# Nanobody changes against a TIGR03618 family oxidoreductase

The target is a TIGR03618 family F420-dependent PPOX class oxidoreductase from the Terrabacteria group.

Target sequence, possibly one domain of the protein: MAYSAALEAFLAEPRNVMVAGIRKDGRPHLSPNWFFWDGERFYVSTTRKRVKYAIFRRDPRAELVVDDATGYRYVRVPATTEIREDVGANVSLFRAIREKHGRATPPDDQLAADLLADDRVLLVFTPTAPSSSWTSVGLT

Starting nanobody, numbered sequentially: DVQLVESGGGLVQPGGSLRLSCAASESTSTSPMDAWYRQGPGEQRELVAVIYLKDRIKYADSVKGRFTISRDNAKNMVYLLMSNLRPEDTAVYYCNRNGYLPWGQGTQVTVSS

Predicted complex (target, then binder):
């Protein structure tokens, strides 16, 4: 069995990640996001005006769920969050997210300028447990 | 749209070798993710090898030690060197870049004595 290959394939397909964070009052916040998985971390693009930016600036604890919309195949990943604000240094990751979901992107300089104009930042989720210990359903 | 064209397949005896090539029509010089998949008769498509940014490489257990993924970013080429081929490696092989859809036509590899 190649659970890592099936998991890698599942994460490589253009699907959303449900990102859970902890609001100031302790209630969960969930949002669907485009993402890129690089074999080690999850990457999500957001803007500074979105609630999740404020959430993760204060509290880096996160939980991620990637599913196939049927409920029969999914993975749940505990993670900690870092925010990268240098869009130019991370332009290839912003490109990866957009192109994975079928969006054409301009050359690097123009993309970086667009990201800056949109006030974008990159959320970086590092799993807090190895992939062999994640909750995995239907991925075989 | 980016087009991916696989080539290099063929008929080969068990124990043989083949080198598959994937040409991407264009885009940036550095891809964050390039992969090879395969689909055997009556099977679902499975990931065989993937190369991420900073050349992080992962292989399916069934091919580890026998297959090598590589890429030439300047030429927009991705390669799969397949060694010590087995009948169960018989499949249509597809390359994929960063989860892009639709898939290419693939290249047939047939391992038969």
């Amino acid at each position: 069995m190649a659970y890592s290959a099936a998991l890698e394939a599942f994460l490589a397909e253009p699907r959303n990640v449900m990102v859970a964070g902890i609001r100031k009052d302790g209630r969960p916040h969930l949002s669907p996001n485009w993402f890129f998985w690089d074999g080690e971390r999850f990457y999500v693009s957001t803007t500074r005006k979105r609630v999740k930016y404020a959430i993760f600036r204060r509290d880096p604890r996160a939980e991620l769920v990637v599913d196939d919309a049927t409920g029969y195949r999914y993975v749940r990943v505990p993670a900690t969050t870092e925010i990268r604000e240098d869009v130019g240094a991370n332009v290839s990751l912003f490109r990866a997210i957009r192109e994975k979901h079928g969006r054409a992107t301009p050359p690097d300089d123009q993309l970086a300028a667009d990201l800056l104009a949109d006030d974008r930042v990159l959320l970086v989720f590092t799993p807090t447990a190895p992939s062999s210990s994640w909750t995995s359903v239907g991925l075989t | 749209d980016v087009q991916l064209v696989e080539s290099g397949g063929g008929l080969v005896q068990p124990g043989g070798s083949l080198r598959l090539s994937c040409a991407a029509s264009e885009s940036t010089s550095t891809s964050p993710m390039d992969a090879w998949y395969r689909q055997g008769p009556g099977e679902q498509r499975e990931l065989v090898a993937v190369i991420y940014l900073k050349d992080r490489i992962k292989y399916a257990d069934s091919v580890k030690g026998r297959f090598t993924i590589s890429r030439d970013n300047a030429k927009n080429m991705v390669y799969l060197l397949m060694s010590n081929l087995r009948p169960e490696d018989t499949a249509v092989y597809y390359c994929n870049r960063n989860g892009y859809l639709p898939w290419g036509q693939g290249t047939q590899v047939t391992v038969s004595s």

All structures and effects on binding described here are computed estimates that have not been tested by experiment.

## Asparagine in place of Tyr52

The first candidate puts asparagine in place of the binder's Tyr52, in CDR2. The tyrosine hydrogen-bonds to the target's Glu8 and packs against its Trp37, Asp38 and Gly39.

Predicted affinity decreases sharply relative to the incumbent, the best design so far, which here is the starting nanobody. No reliable pose emerges. Asparagine can form hydrogen bonds, but probably lacks the reach and surface of the ring.

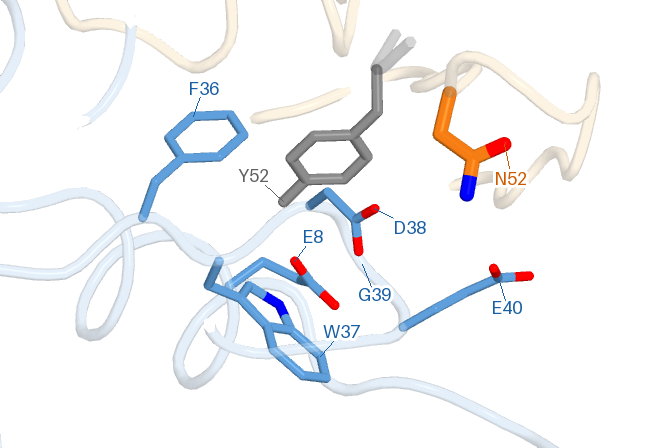
Asparagine in place of Tyr52 near target Glu8 and Phe36 through Glu40, with the old side chain gray, the new one orange and target residues blue. Each close-up shows one of several predicted models, with close polar atoms joined by dashes; the discussion ignores those that don't recur across predictions.

## Leucine in place of Tyr52

Leucine in place of Tyr52 offers a purely hydrophobic side chain to the same target residues, Glu8 and Trp37 through Gly39.

This candidate comes out far behind in the prediction, again without a dependable pose. Leucine has neither a flat face nor a hydroxyl, and the result suggests that hydrophobic bulk alone is insufficient.

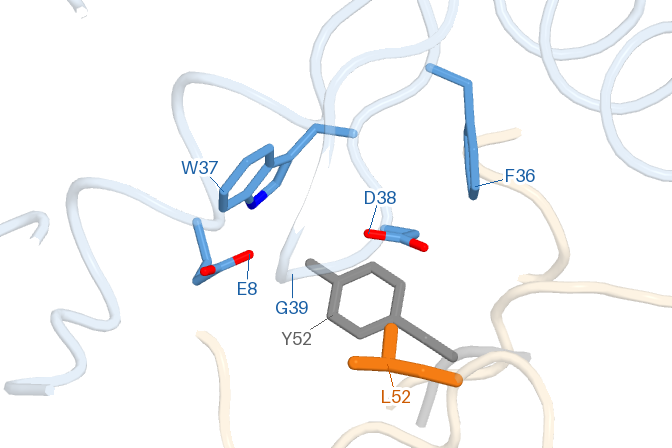
Leucine in place of Tyr52, with target Glu8 and Phe36 through Gly39.

## Alanine in place of Pro32, glycine in place of Tyr100

This candidate has alanine in place of Pro32 in CDR1 and glycine in place of Tyr100 in CDR3. The proline rests against the target's Phe36 and Ala96, while the tyrosine makes no lasting contact.

Predicted affinity increases, and the candidate becomes the incumbent. Ala32 keeps the contact with Phe36, and Gly100 grazes the target's Glu99 and Lys100. The binder's Leu47 and Tyr52 lose their packing on target Ala5 and Trp37, respectively. Smaller, less constrained residues may let the loops settle more comfortably, but neither change can be credited alone.

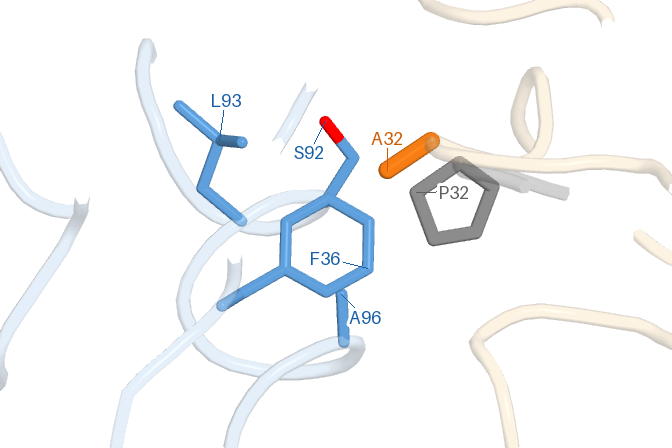
Alanine in place of Pro32, with target Phe36, Ser92, Leu93 and Ala96.

## Glutamate in place of Tyr52, lysine in place of Asn98

Glutamate in place of Tyr52 is paired with lysine in place of Asn98. The tyrosine still engages the target's Glu8, Asp38 and Gly39. The asparagine, in CDR3, packs on target Ala96 and hydrogen-bonds to Glu99.

The prediction puts this candidate far behind, and its placement is uncertain. Glutamate would bring negative charge to an already acidic patch, a plausible liability, although the lysine may also contribute.

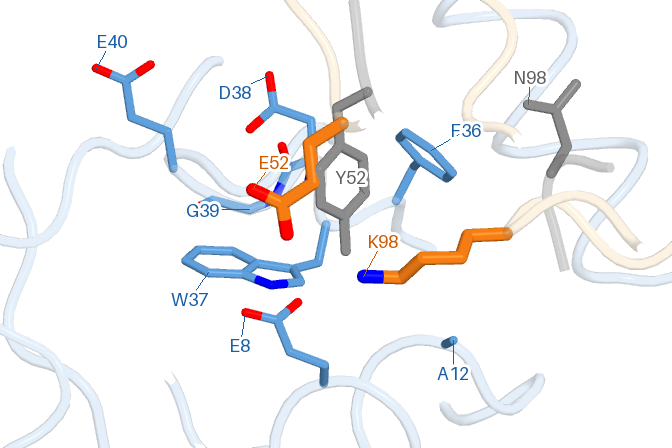
Glutamate in place of Tyr52 and lysine in place of Asn98, laid onto the earlier design's pose, with target Glu8, Ala12 and Phe36 through Glu40.

## Asparagine in place of Tyr52, lysine in place of Tyr59

Asparagine in place of Tyr52 now comes with lysine in place of Tyr59, also in CDR2. Tyr52 holds the target's Glu8, Asp38 and Gly39, whereas Tyr59 has no stable partner.

Predicted affinity decreases steeply. Asn52 hydrogen-bonds to the backbone of target Asp38, and the binder's Met33 gains packing on that residue, but Lys59 finds no steady contact. As asparagine also fared poorly alone, losing Tyr52's ring and its bond to Glu8 is the likely cause.

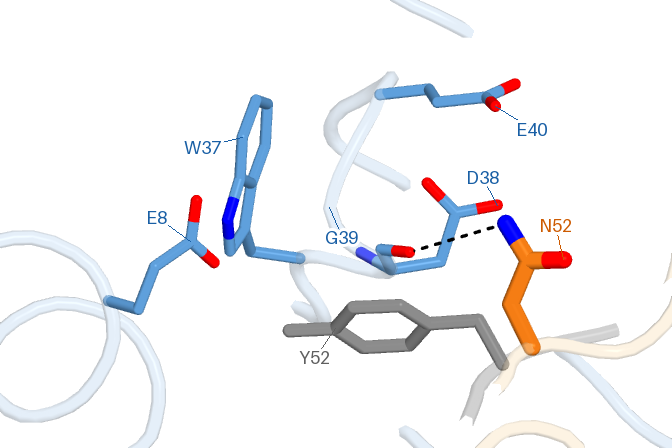
Asparagine in place of Tyr52, with target Glu8 and Trp37 through Glu40.

## Threonine in place of Leu53

The change is threonine in place of Leu53, a CDR2 residue that packs against Leu93 on a target helix.

The candidate comes out behind in the prediction. Thr53 only brushes target Asp38 and no longer meets Leu93. Being shorter and more polar, threonine is probably a poorer partner for that hydrophobic side chain.

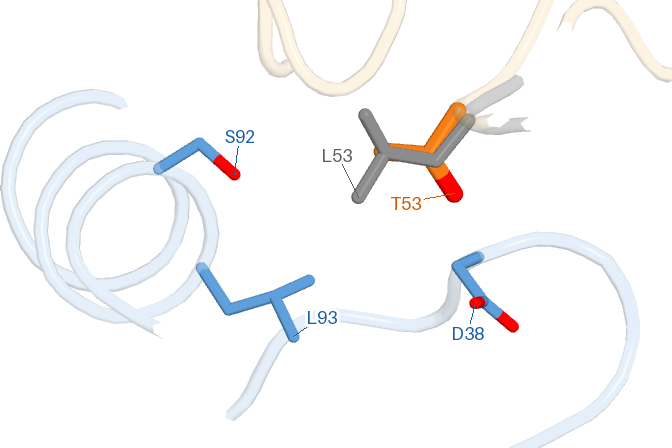
Threonine in place of Leu53, with target Asp38, Ser92 and Leu93.

## Serine in place of Thr28, asparagine in place of Gly99

Here serine stands in place of Thr28 in CDR1, and asparagine in place of Gly99 in CDR3. The threonine lightly touches the target's Asp108, and the glycine its Ala12 and Lys100.

Predicted affinity decreases. Ser28 skims target Pro107 and Asp108. Asn99 packs on Ala12 and Lys100 and hydrogen-bonds to the Ala12 backbone, while the binder's Asn98 gains a backbone-to-backbone bond with target Lys100. These added contacts do not explain the decline, which cannot be assigned to either change.

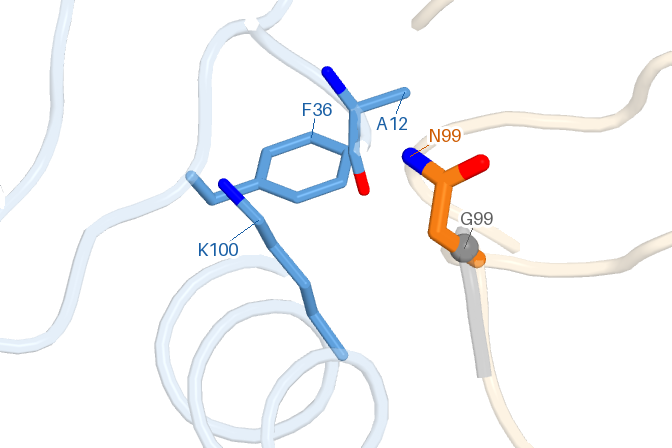
Asparagine in place of Gly99, with target Ala12, Phe36 and Lys100.

## Aspartate in place of Gly100

This candidate carries aspartate in place of the binder's Gly100, which lies just within reach of the target's Glu99 and Lys100.

It falls behind the incumbent in the prediction. Asp100 packs against Glu99, bringing negative charges close together, and their repulsion is the likely cost.

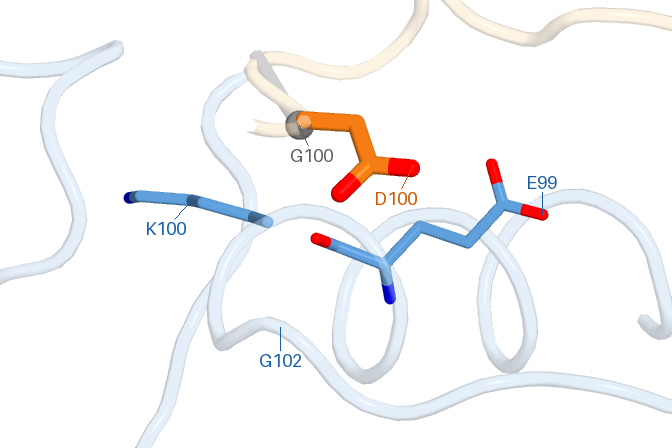
Aspartate in place of Gly100, with target Glu99, Lys100 and Gly102.

## Alanine in place of Thr30

Alanine in place of Thr30 trims a CDR1 side chain that makes only glancing contact with the target's Ser92.

Predicted affinity is essentially unchanged, and the incumbent stays. Ala30 touches Ser92 just as lightly, so the threonine hydroxyl appears to contribute little.

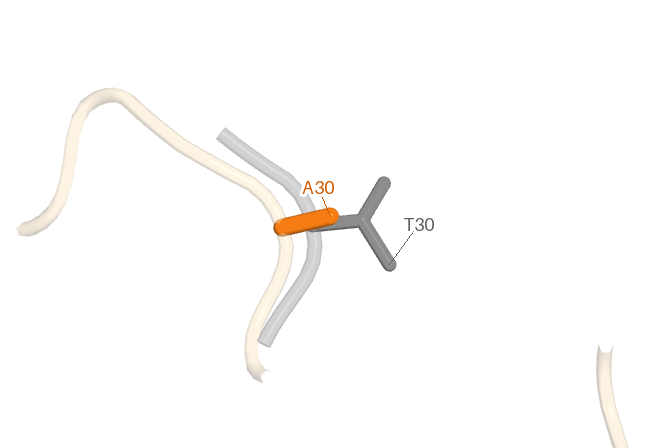
Alanine in place of Thr30, with no target residue close enough to be drawn.

## Tyrosine in place of Ala32, isoleucine in place of Arg56

Tyrosine in place of Ala32 accompanies isoleucine in place of Arg56. The alanine sits against the target's Phe36, and the CDR2 arginine packs on and forms a salt bridge with its Glu40.

Predicted affinity decreases, and the pose shifts. Tyr32 spreads across target Phe36, Ala96, Glu99 and Lys100, hydrogen-bonding to the Lys100 backbone. Ile56 packs along Asp38 through Glu40 but cannot form a salt bridge. Some packing is gained elsewhere, yet the binder's Met33 leaves Phe36 and its Asn98 leaves Ala96 and Glu99. The bulky ring, the missing charge or both could be responsible.

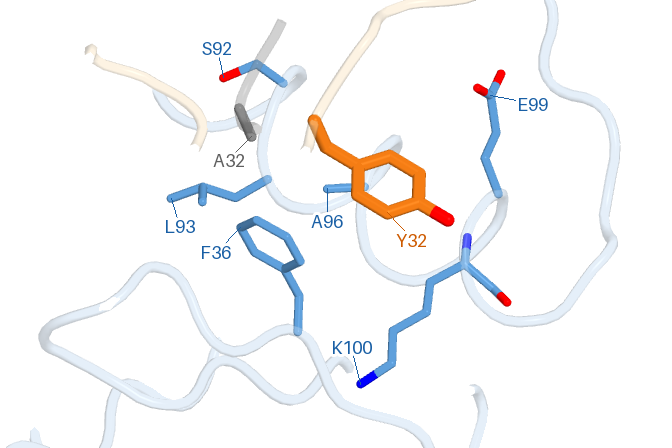
Tyrosine in place of Ala32, with target Phe36, Ser92, Leu93, Ala96, Glu99 and Lys100.

## Serine in place of Gly99

Serine in place of the binder's Gly99 adds a small polar side chain at the residue that grazes target Ala12 and Lys100.

The candidate comes out level in the prediction and is not kept. Ser99 has no persistent contact. The binder's Asn98 trades target Ala96 and Glu99 for packing on Lys100, and its Tyr52 regains Trp37. These gains and losses may roughly cancel.

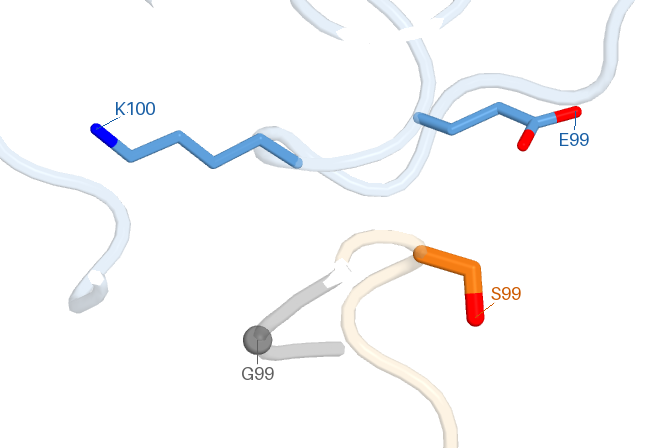
Serine in place of Gly99, with the old binder laid onto the new pose beside target Glu99 and Lys100.

## Threonine in place of Ser29, lysine in place of Arg56

The changes are threonine in place of Ser29, a CDR1 residue hydrogen-bonded to target Asp108, and lysine in place of Arg56, the partner of target Glu40.

Predicted affinity holds about steady, leaving the incumbent in place. Thr29 gives up the hydrogen bond and packs on target Arg95. Lys56 forms salt bridges with Asp38 and Glu40 and bonds to the Asp38 backbone, suggesting that either positive side chain suits this acidic loop.

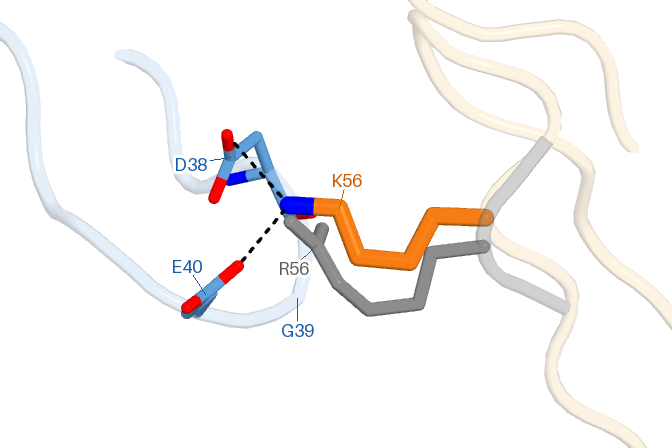
Lysine in place of Arg56, with target Asp38, Gly39 and Glu40.

## Leucine in place of Asp34

Leucine in place of Asp34 removes a charge from a CDR1 position with no steady contact to the target.

The candidate comes out ahead in the prediction and becomes the incumbent. Leu34 makes no lasting contact either. However, the binder's Tyr52 now packs on target Phe36 and its Arg97 forms a salt bridge with target Glu99, while its Lys58 loses a bond to the target's Gly39 backbone. The benefit seems indirect: removing the aspartate may free Arg97 or reduce repulsion from the acidic surface.

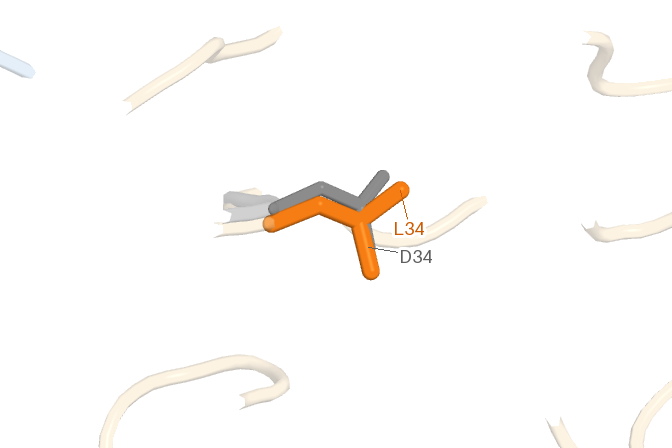
Leucine in place of Asp34, with no target residue close enough to be drawn.

## Threonine in place of Leu53, with Leu34 present

Threonine in place of Leu53 is now tested in the incumbent carrying Leu34, where Leu53 still packs on the target's Leu93.

Predicted affinity decreases markedly. Again Thr53 loses Leu93 and merely skims target Asp38. A decline in both backgrounds supports a preference for the larger, more hydrophobic residue.

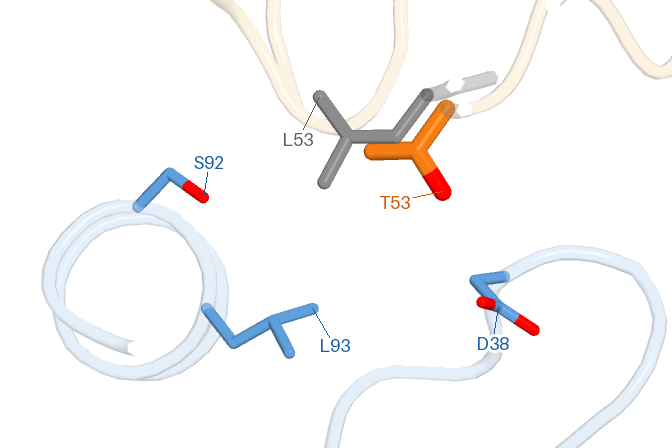
Threonine in place of Leu53 in the Leu34 design, with target Asp38, Ser92 and Leu93.

## Arginine in place of Met33

This candidate has arginine in place of Met33, a CDR1 residue lying against the target's Phe36.

Predicted affinity increases, making it the incumbent. Arg33 preserves the packing on Phe36. The binder's Lys58 gains packing and a salt bridge with target Glu8 and recovers its bond to the Gly39 backbone. Arginine forms no salt bridge itself, but its long chain can stand in for methionine's while its charge may complement the acidic surroundings.

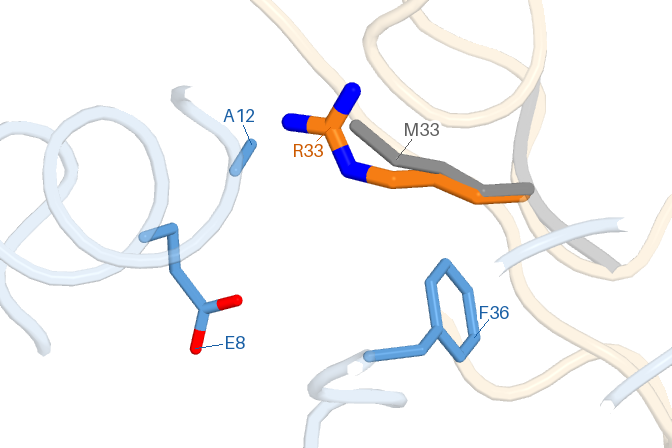
Arginine in place of Met33, with target Glu8, Ala12 and Phe36.

## Glycine in place of Lys54, arginine in place of Leu101

Glycine in place of Lys54 in CDR2 is combined with arginine in place of Leu101 in CDR3. Neither original residue has a stable target partner.

The prediction shows little difference, so the incumbent remains. Gly54 finds no steady contact, and Arg101 forms a salt bridge with target Glu13. The binder's Ser29 gains a hydrogen bond to target Arg95, but its Leu53 loses contact with Leu93, which may offset the additions.

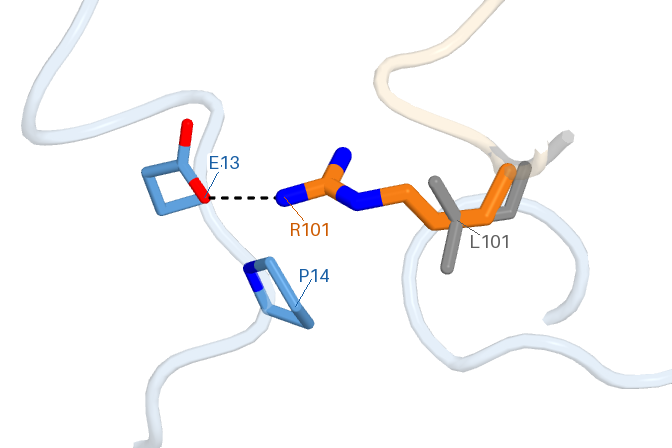
Arginine in place of Leu101, with target Glu13 and Pro14.

## The resulting design

The best design overall has alanine in place of Pro32, arginine in place of Met33, leucine in place of Asp34 and glycine in place of Tyr100. It comes out far ahead of the starting nanobody in the prediction, with a confidently modeled interface.

Final sequence: DVQLVESGGGLVQPGGSLRLSCAASESTSTSARLAWYRQGPGEQRELVAVIYLKDRIKYADSVKGRFTISRDNAKNMVYLLMSNLRPEDTAVYYCNRNGGLPWGQGTQVTVSS

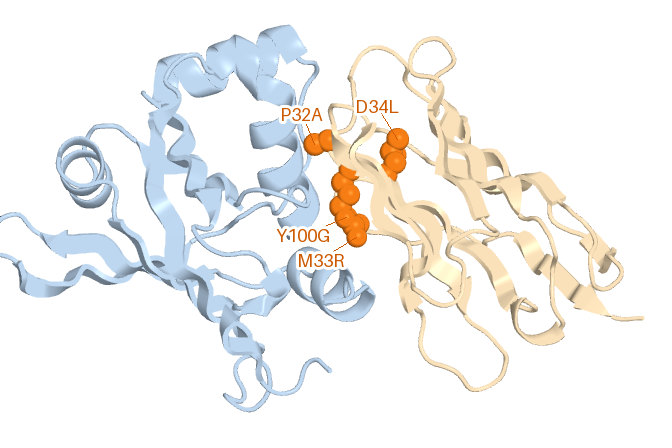
The whole final complex, with the target pale blue, the binder pale orange and side chains that differ from the start shown as orange spheres.

## What this target wants from a binder

The predictions favor an interface built around CDR2. Tyrosine at binder position 52 supplies a hydroxyl for target Glu8 and a ring for Phe36, Asp38 and Gly39. Position 53 favors hydrophobic leucine facing target Leu93.

Positive side chains suit the target's acidic residues: arginine, or probably lysine, at 56 for Asp38 and Glu40, Lys58 for Glu8, and Arg97 for Glu99. In CDR1, the favored arrangement is small Ala32 and long, positive Arg33 against target Phe36, with uncharged Leu34 behind the interface. Small residues suffice at binder positions 99 and 100.

The predictions disfavor replacing Tyr52 with the nonaromatic residues tried, shortening Leu53 to threonine, placing an acid beside target Glu99, and combining a bulky residue at 32 with loss of the charge at 56. Extra contacts alone are no assurance of higher predicted affinity.